# Designing a minibinder for a DUF424 protein

A phenylalanine on a helix stands out in a binding site made mostly of strands and loops. It belongs to the target, an archaeal DUF424 domain-containing protein, shown here as what may be a single domain.

Target sequence: MITMKVTNINGEILLAAADSELVGREFRSGRLHINVKPEFYGEMKVSDETFLSTMNICTIANLVGRHVIDLAIKANFIDPENVINIGDVPHAQMARMPE

Starting binder: MKSFSELKKELLEEAKEKAEELLENASEETKEKIKEAYTYLKNFIETYRDDPGGSSSSENKKLSGTISTIRYAIKRVFKRFQ

Backbone model:
């Protein structure tokens, strides 16, 4: 399951999405750690298809978890080189760059 | 040379300053949108916490890409209020 929150700022679609089992947890590796905050990643559970449709319309995204990251890579929304692992938990941020 | 933690702090201050400038002249409806935008950006910037002492050069390379993404996100989001 995927948990996500969509924020619409005057037409700019901002996404935060996480593997649902990670929401509310904190992970640490070395000096880096991540807190998968429910107030940021939301509480709405969605299908893979709904997540991917949302990725297609958003311009800024914050993604955490193996499942969401693998889906986003497969669909070419993010570059695997930009994934940062906090222990076993992958995370990536996306922003569409101007030409 | 600035650390990842220092760069994040500067970006958060930039986002805060931009939000404060917009709030001074905003209608109540627009104020709510500005606050929502800042809240998203704050969480976007603070996703990674970096403990004191900085990070290795390998981590800095990946984190440099993260800084660039954050800079662009701040600019793009606040541009929607111009």
């Amino acid at each position: 399951m995927i948990t996500m929150k969509v924020t619409n700022i005057n037409g700019e679609i901002l996404l935060a999405a996480a593997d649902s089992e990670l929401v509310g947890r904190e992970f640490r590796s070395g000096r880096l750690h991540i807190n998968v905050k429910p107030e940021f990643y939301g509480e709405m559970k969605v299908s893979d298809e709904t997540f991917l449709s949302t990725m297609n319309i958003c311009t800024i995204a914050n993604l955490v978890g193996r499942h969401v990251i693998d889906l986003a890579i497969k669909a070419n929304f993010i570059d695997p080189e930009n994934v940062i692992n906090i222990g076993d938990v992958p995370h990536a941020q996306m922003a569409r760059m101007p030409e | 040379m600035k650390s990842f933690s220092e760069l994040k702090k500067e970006l958060l201050e930039e986002a805060k300053e931009k939000a404060e400038e917009l709030l001074e002249n905003a209608s109540e409806e627009t104020k709510e949108k500005i606050k929502e935008a800042y809240t998203y950006l704050k969480n976007f910037i603070e996703t990674y916490r970096d403990d004191p002492g900085g990070s290795s050069s390998s981590e800095n390379k990946k984190l440099s890409g993260t800084i660039s993404t954050i800079r662009y996100a701040i600019k793009r989001v606040f541009k929607r209020f111009q």

The binder meets this site with its second and third helices and the strand and loop between them. Every structure and binding verdict here is computed, and none is measured. Each candidate is built from, and compared with, the best so far, called the working design.

1. Would the binder bind better or worse after N43D+F44M+D50E+V77I? Neither, it is predicted to be similar, so the working design stays. On the second helix, D43 turns a hydrogen bond with target K37 into a salt bridge, while M44 keeps target I60 and Q93 but loses N62. E50 still meets target L32, and I77 additionally reaches target I60.

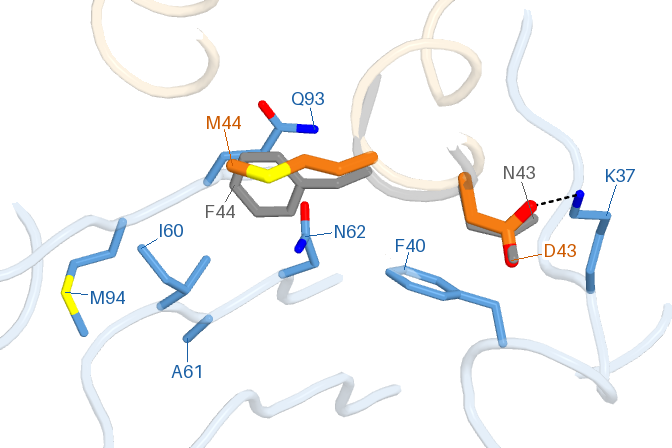
F44M and N43D near target K37, I60 and Q93, with old side chains gray, new ones orange and target residues blue. These views use one predicted model apiece and draw its polar contacts as dashes; the text counts only contacts that most of the models share.

2. Suppose A37V+Y48K+Y72H were introduced. What would happen to binding? It would probably weaken greatly, and no reliable complex is predicted. Previously, A37 sat against target I9, Y48 against target I84, I86 and H91, and Y72 along target A95 to M97. Lysine may suit that largely nonpolar patch poorly, but no single change can be blamed.

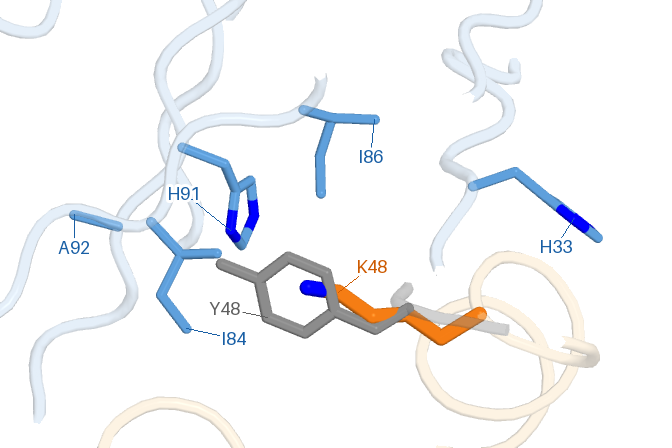
Y48K, overlaid on the working design's pose, near target I84, I86 and H91.

3. How is the thermodynamic favourability of binding affected by F44M+Y48V+D51E? It is predicted to rise sharply, and this becomes the working design. M44 again holds target I60 and Q93. On the strand, V48 still touches target H91 but gives up the hydrogen bond to it and the contacts with I84 and I86. E51 loses a salt bridge to target R28 and gains contact with H33. These contacts, mostly losses, do not explain the gain.

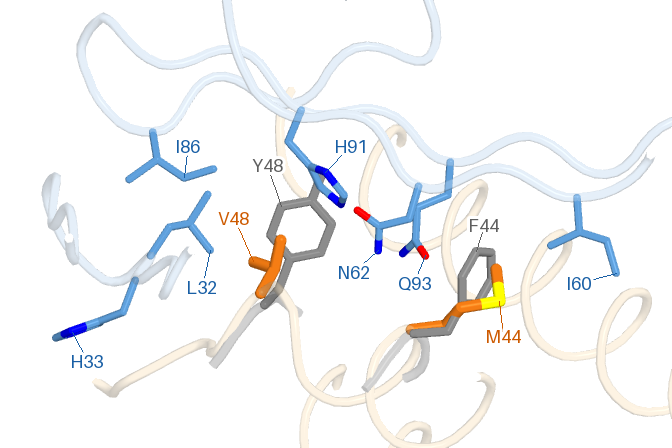
F44M and Y48V near target I60, H91 and Q93.

4. Would Y40F+T66L help or hurt the interaction? Help, by prediction, and both are carried forward. Binder F40 stays against target L14, L15 and F40, though it loses I60 and the hydroxyl's bond to the L15 backbone. On the third helix, L66 reaches target Q93 as well as I84. Both changes remove a hydroxyl, which plausibly suits these greasy surroundings.

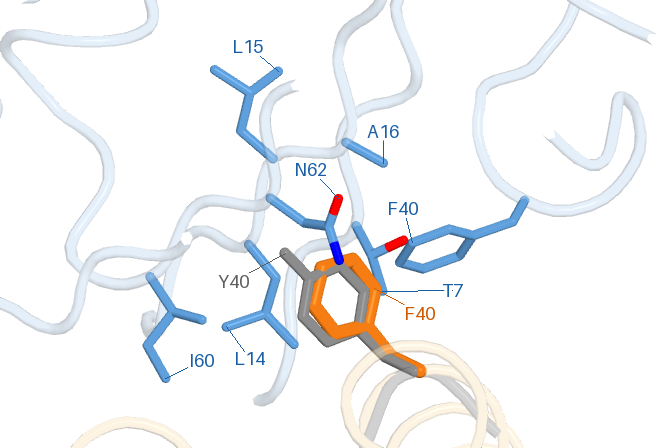
Binder Y40F near target L14, L15 and F40.

5. Would binding be better or worse after A73L+R76K+F81L? Far worse, the prediction says. Yet these third-helix positions keep their partners: L73 touches target I60, K76 forms a salt bridge with target E12, and L81 meets target I9. Neighbouring binder residues T69 and I70 lose contacts, so the bulkier L73 may be pushing the helix away.

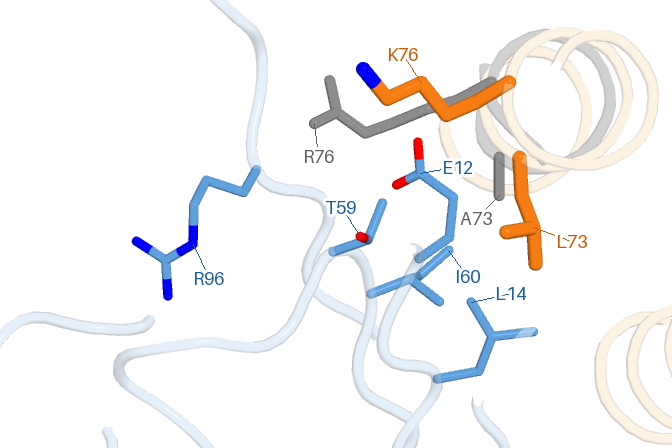
R76K and A73L near target E12, T59 and I60.

6. Suppose the binder carried E36Q+R49E+K62E. What would happen? Probably little change in predicted binding, and the candidate is set aside. Q36 loses target T7 and only grazes I9, while E62 trades a hydrogen bond to the target V83 backbone for contact with I84. E49 still pairs with target H33 through the backbone, which needs no particular side-chain charge.

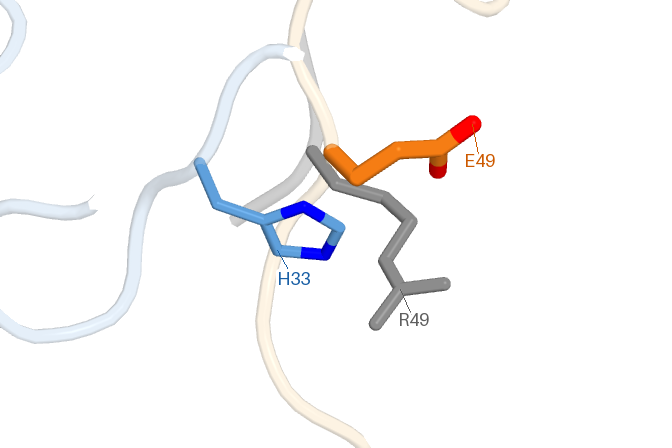
R49E beside target H33.

7. How does N43G+R49T+D50T+G54P affect the favourability of binding? It goes up in the model, and the working design takes all four. T49 adds a hydrogen bond to target H33 alongside its backbone pairing. G43 gives up a hydrogen bond to target K37, T50 loosens on target L32, and P54 loses a backbone bond to target R31. Elsewhere, binder T47 pairs with the target N35 backbone, and binder E59 forms a salt bridge with target R31. Threonine favors strands, so firmer strand pairing is a plausible cause.

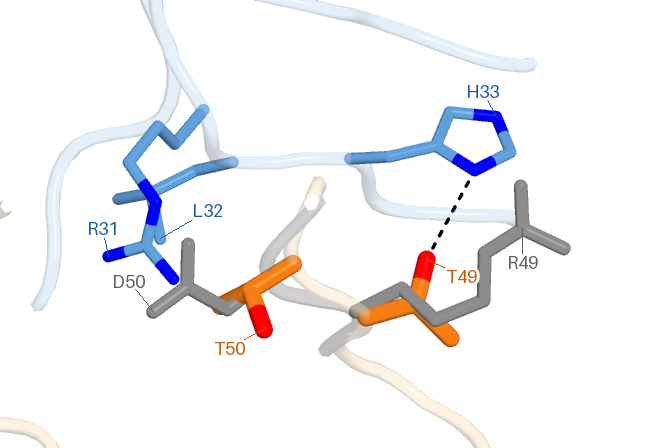
R49T and D50T near target R31, L32 and H33.

8. Would K18R+E59Q+R80S help or hurt? Neither, really, as modelled, so none is kept. Position 18, on the first helix, has no lasting target contact either way. Q59 loses the salt bridge to target R31, and S80 loses the one to target E12 while still hydrogen bonding to N10. Both bridges appear dispensable.

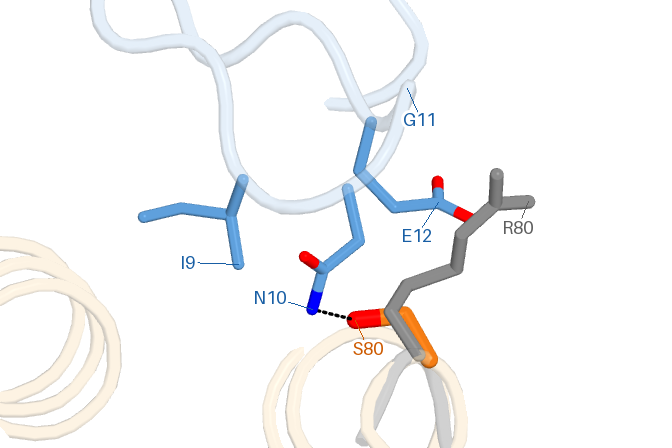
R80S near target N10 and E12.

9. Would the binder bind better or worse with S55V+E59Q+R80S? It is expected to be similar, leaving the working design in place. The same salt bridges disappear, and V55 in the loop rests against target R31 just as serine did.

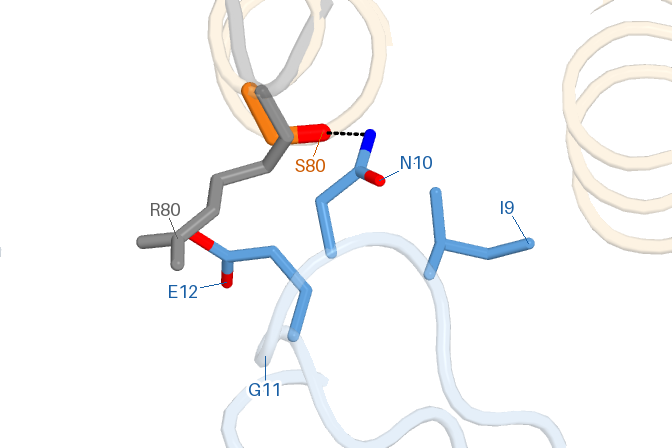
R80S beside target I9 through E12.

10. Suppose E36R+E59K+A73V were made. What would happen to binding? It is predicted to weaken greatly. R36 only skims target T7 to I9. K59 loses target R31 and L32, perhaps repelled by the arginine. V73 still touches target I60, but this is another steep decline that includes a larger residue at 73.

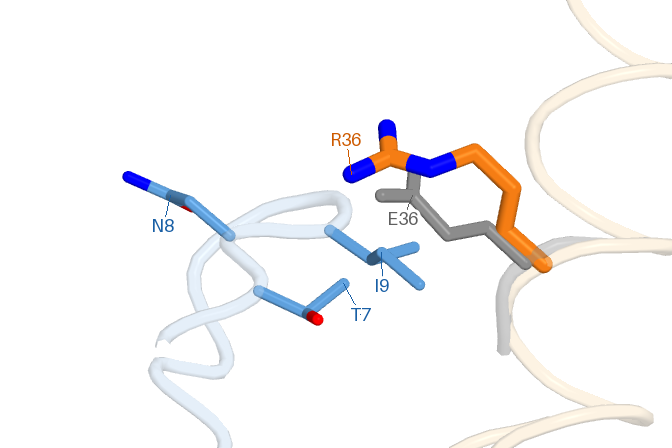
E36R near target T7, N8 and I9.

11. How is the favourability of binding affected by M1G+R80S? It is essentially unaffected in the model, and neither change is adopted. The binder's first residue makes no stable contact, so this nearly isolates R80S. Serine keeps hydrogen bonds to target N10 and seems to manage without G11 and E12.

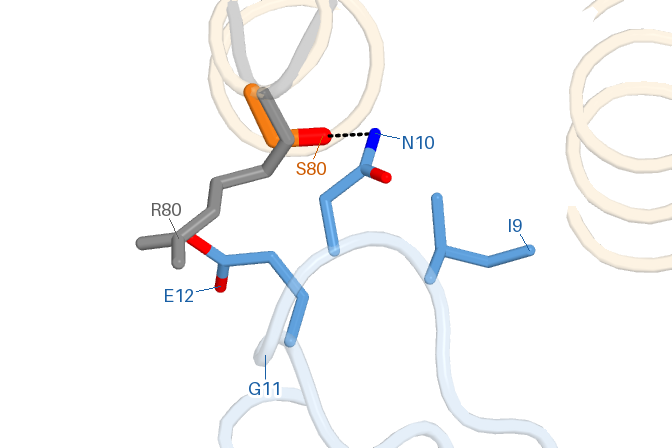
R80S next to target N10, G11 and E12.

12. Would E36T+F40L+T50I+E59Y help or hurt? Hurt, according to the prediction. Binder L40 keeps target L14 and picks up T7, but loses target L15 and F40, suggesting that leucine cannot cover what the ring did. T36 loosens on target T7 and I9, and Y59 loses the salt bridge to target R31. I50 sits closer to target R31 and L32, evidently without compensating.

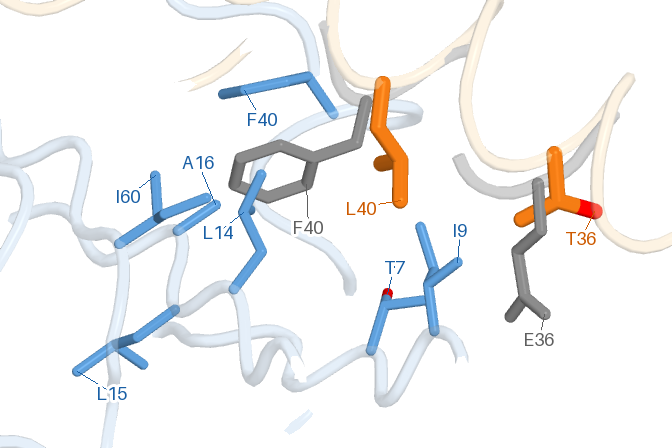
Binder F40L and E36T near target T7, I9, L14, L15 and F40.

13. Would binding be better or worse after E36D+G43S+Y72E+R80Q? Neither, it should be similar by prediction, and the working design stands. D36 merely brushes target I9, S43 settles against target F40, and Q80 replaces the salt bridge to target E12 with a hydrogen bond. E72 keeps target A95 and M97, so a ring seems unnecessary there.

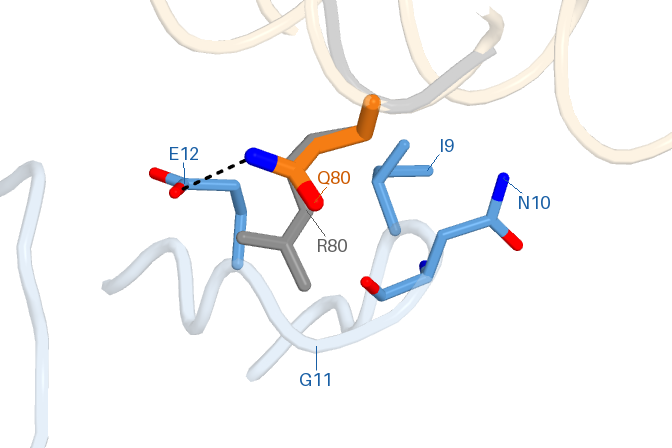
R80Q near target N10 and E12.

14. Suppose L63S+Y72M+R76H were introduced. What would happen? Predicted binding would fall steeply. S63 loses target L32, while M72 keeps target A95 and M97. H76 hydrogen bonds to target E12 and touches M97 and P98, but loses the salt bridge, the T59 contact and a bond to the R96 backbone. Losing either leucine's nonpolar bulk or arginine's reach could be responsible.

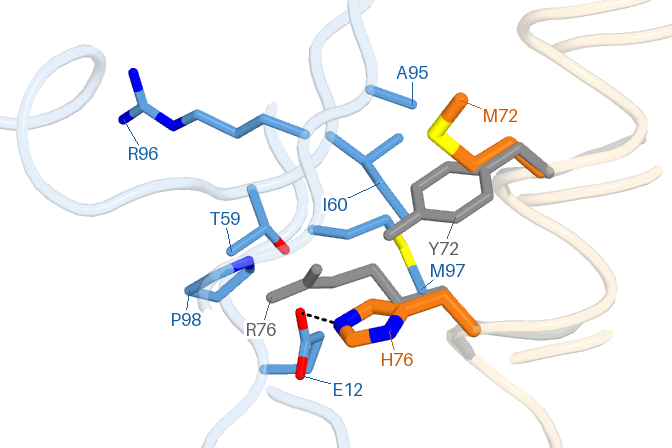
R76H and Y72M near target E12, R96 and M97.

15. How does M44R+E46I+T47F+G53I affect the favourability of binding? It is predicted to drop sharply, with no dependable bound structure. In the working design, M44 lies against target I60, E46 forms a salt bridge with target K37, T47 hydrogen bonds to target N35 and N62, and G53 bonds to target R31 through its backbone. Added charge at 44 or bulk at 47 might disrupt this region.

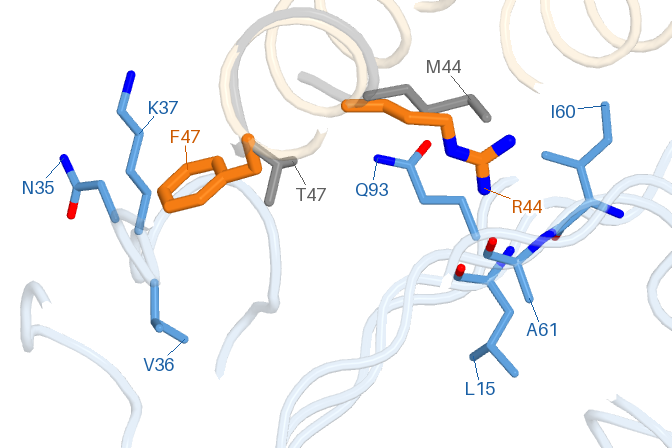
T47F and M44R, overlaid on the working design's pose, near target N35, I60 and Q93.

16. Would E59G+L63R+R80L help or hurt? Hurt, as computed. G59 loses target R31 and L32, and glycine may also destabilize the helix. R63 makes only glancing contact with target L32, where leucine was well seated. L80 keeps a backbone bond to target N10 and touches I9 and E12, but its side chain cannot hydrogen bond.

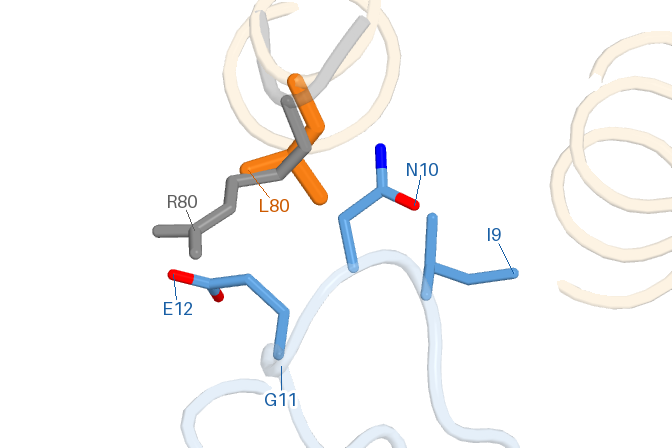
R80L near target I9, N10 and E12.

17. Would the binder bind better or worse after A37E+Y72K? Worse, the model suggests. E37 places a charge against nonpolar target I9, where alanine sat. K72 keeps target M97 but loses A95, and may be unwelcome near the positive R96. Either change could account for the decline.

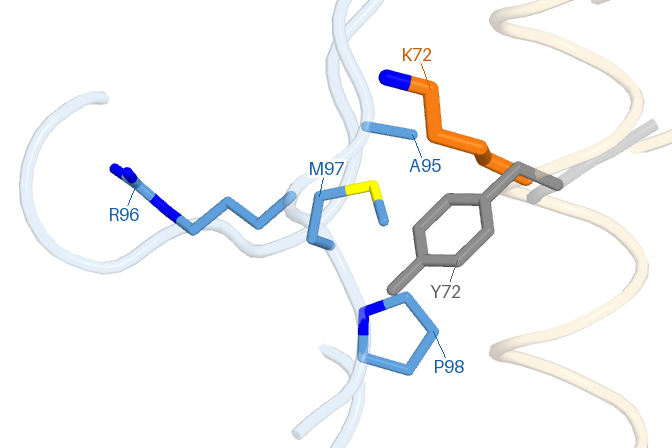
Y72K near target A95, R96 and M97.

The best design overall is candidate 7, predicted to bind far better than the start and with a confidently modelled interface. It carries Y40F+N43G+F44M+Y48V+R49T+D50T+D51E+G54P+T66L.

Final binder: MKSFSELKKELLEEAKEKAEELLENASEETKEKIKEAYTFLKGMIETVTTEPGPSSSSENKKLSGLISTIRYAIKRVFKRFQ

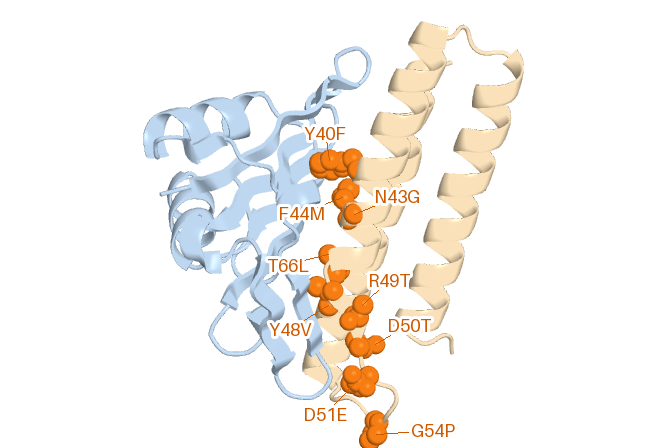
The final complex, with the target pale blue, the binder pale orange and side chains that differ from the start as orange spheres.

The predictions favor nonpolar side chains across the target's hydrophobic surface: binder F40 against target L14, L15 and F40, binder M44 against target I60, and leucines at binder 63 and 66 against target L32 and I84. They also favor backbone pairing with target R31, H33 and N35, supplied by binder E51, T49 and T47, and an arginine at binder 76 facing target E12. Binder positions 36, 43 and 80 accept several polar side chains, and the salt bridges from 59 and 80 look optional.

Because the changes come in groups, the warnings are inferences. The predictions argue against enlarging binder A37 or A73, replacing L63 or R76, shrinking the ring at 40, putting positive charge at 44, 48 or 59, and adding bulk at 47.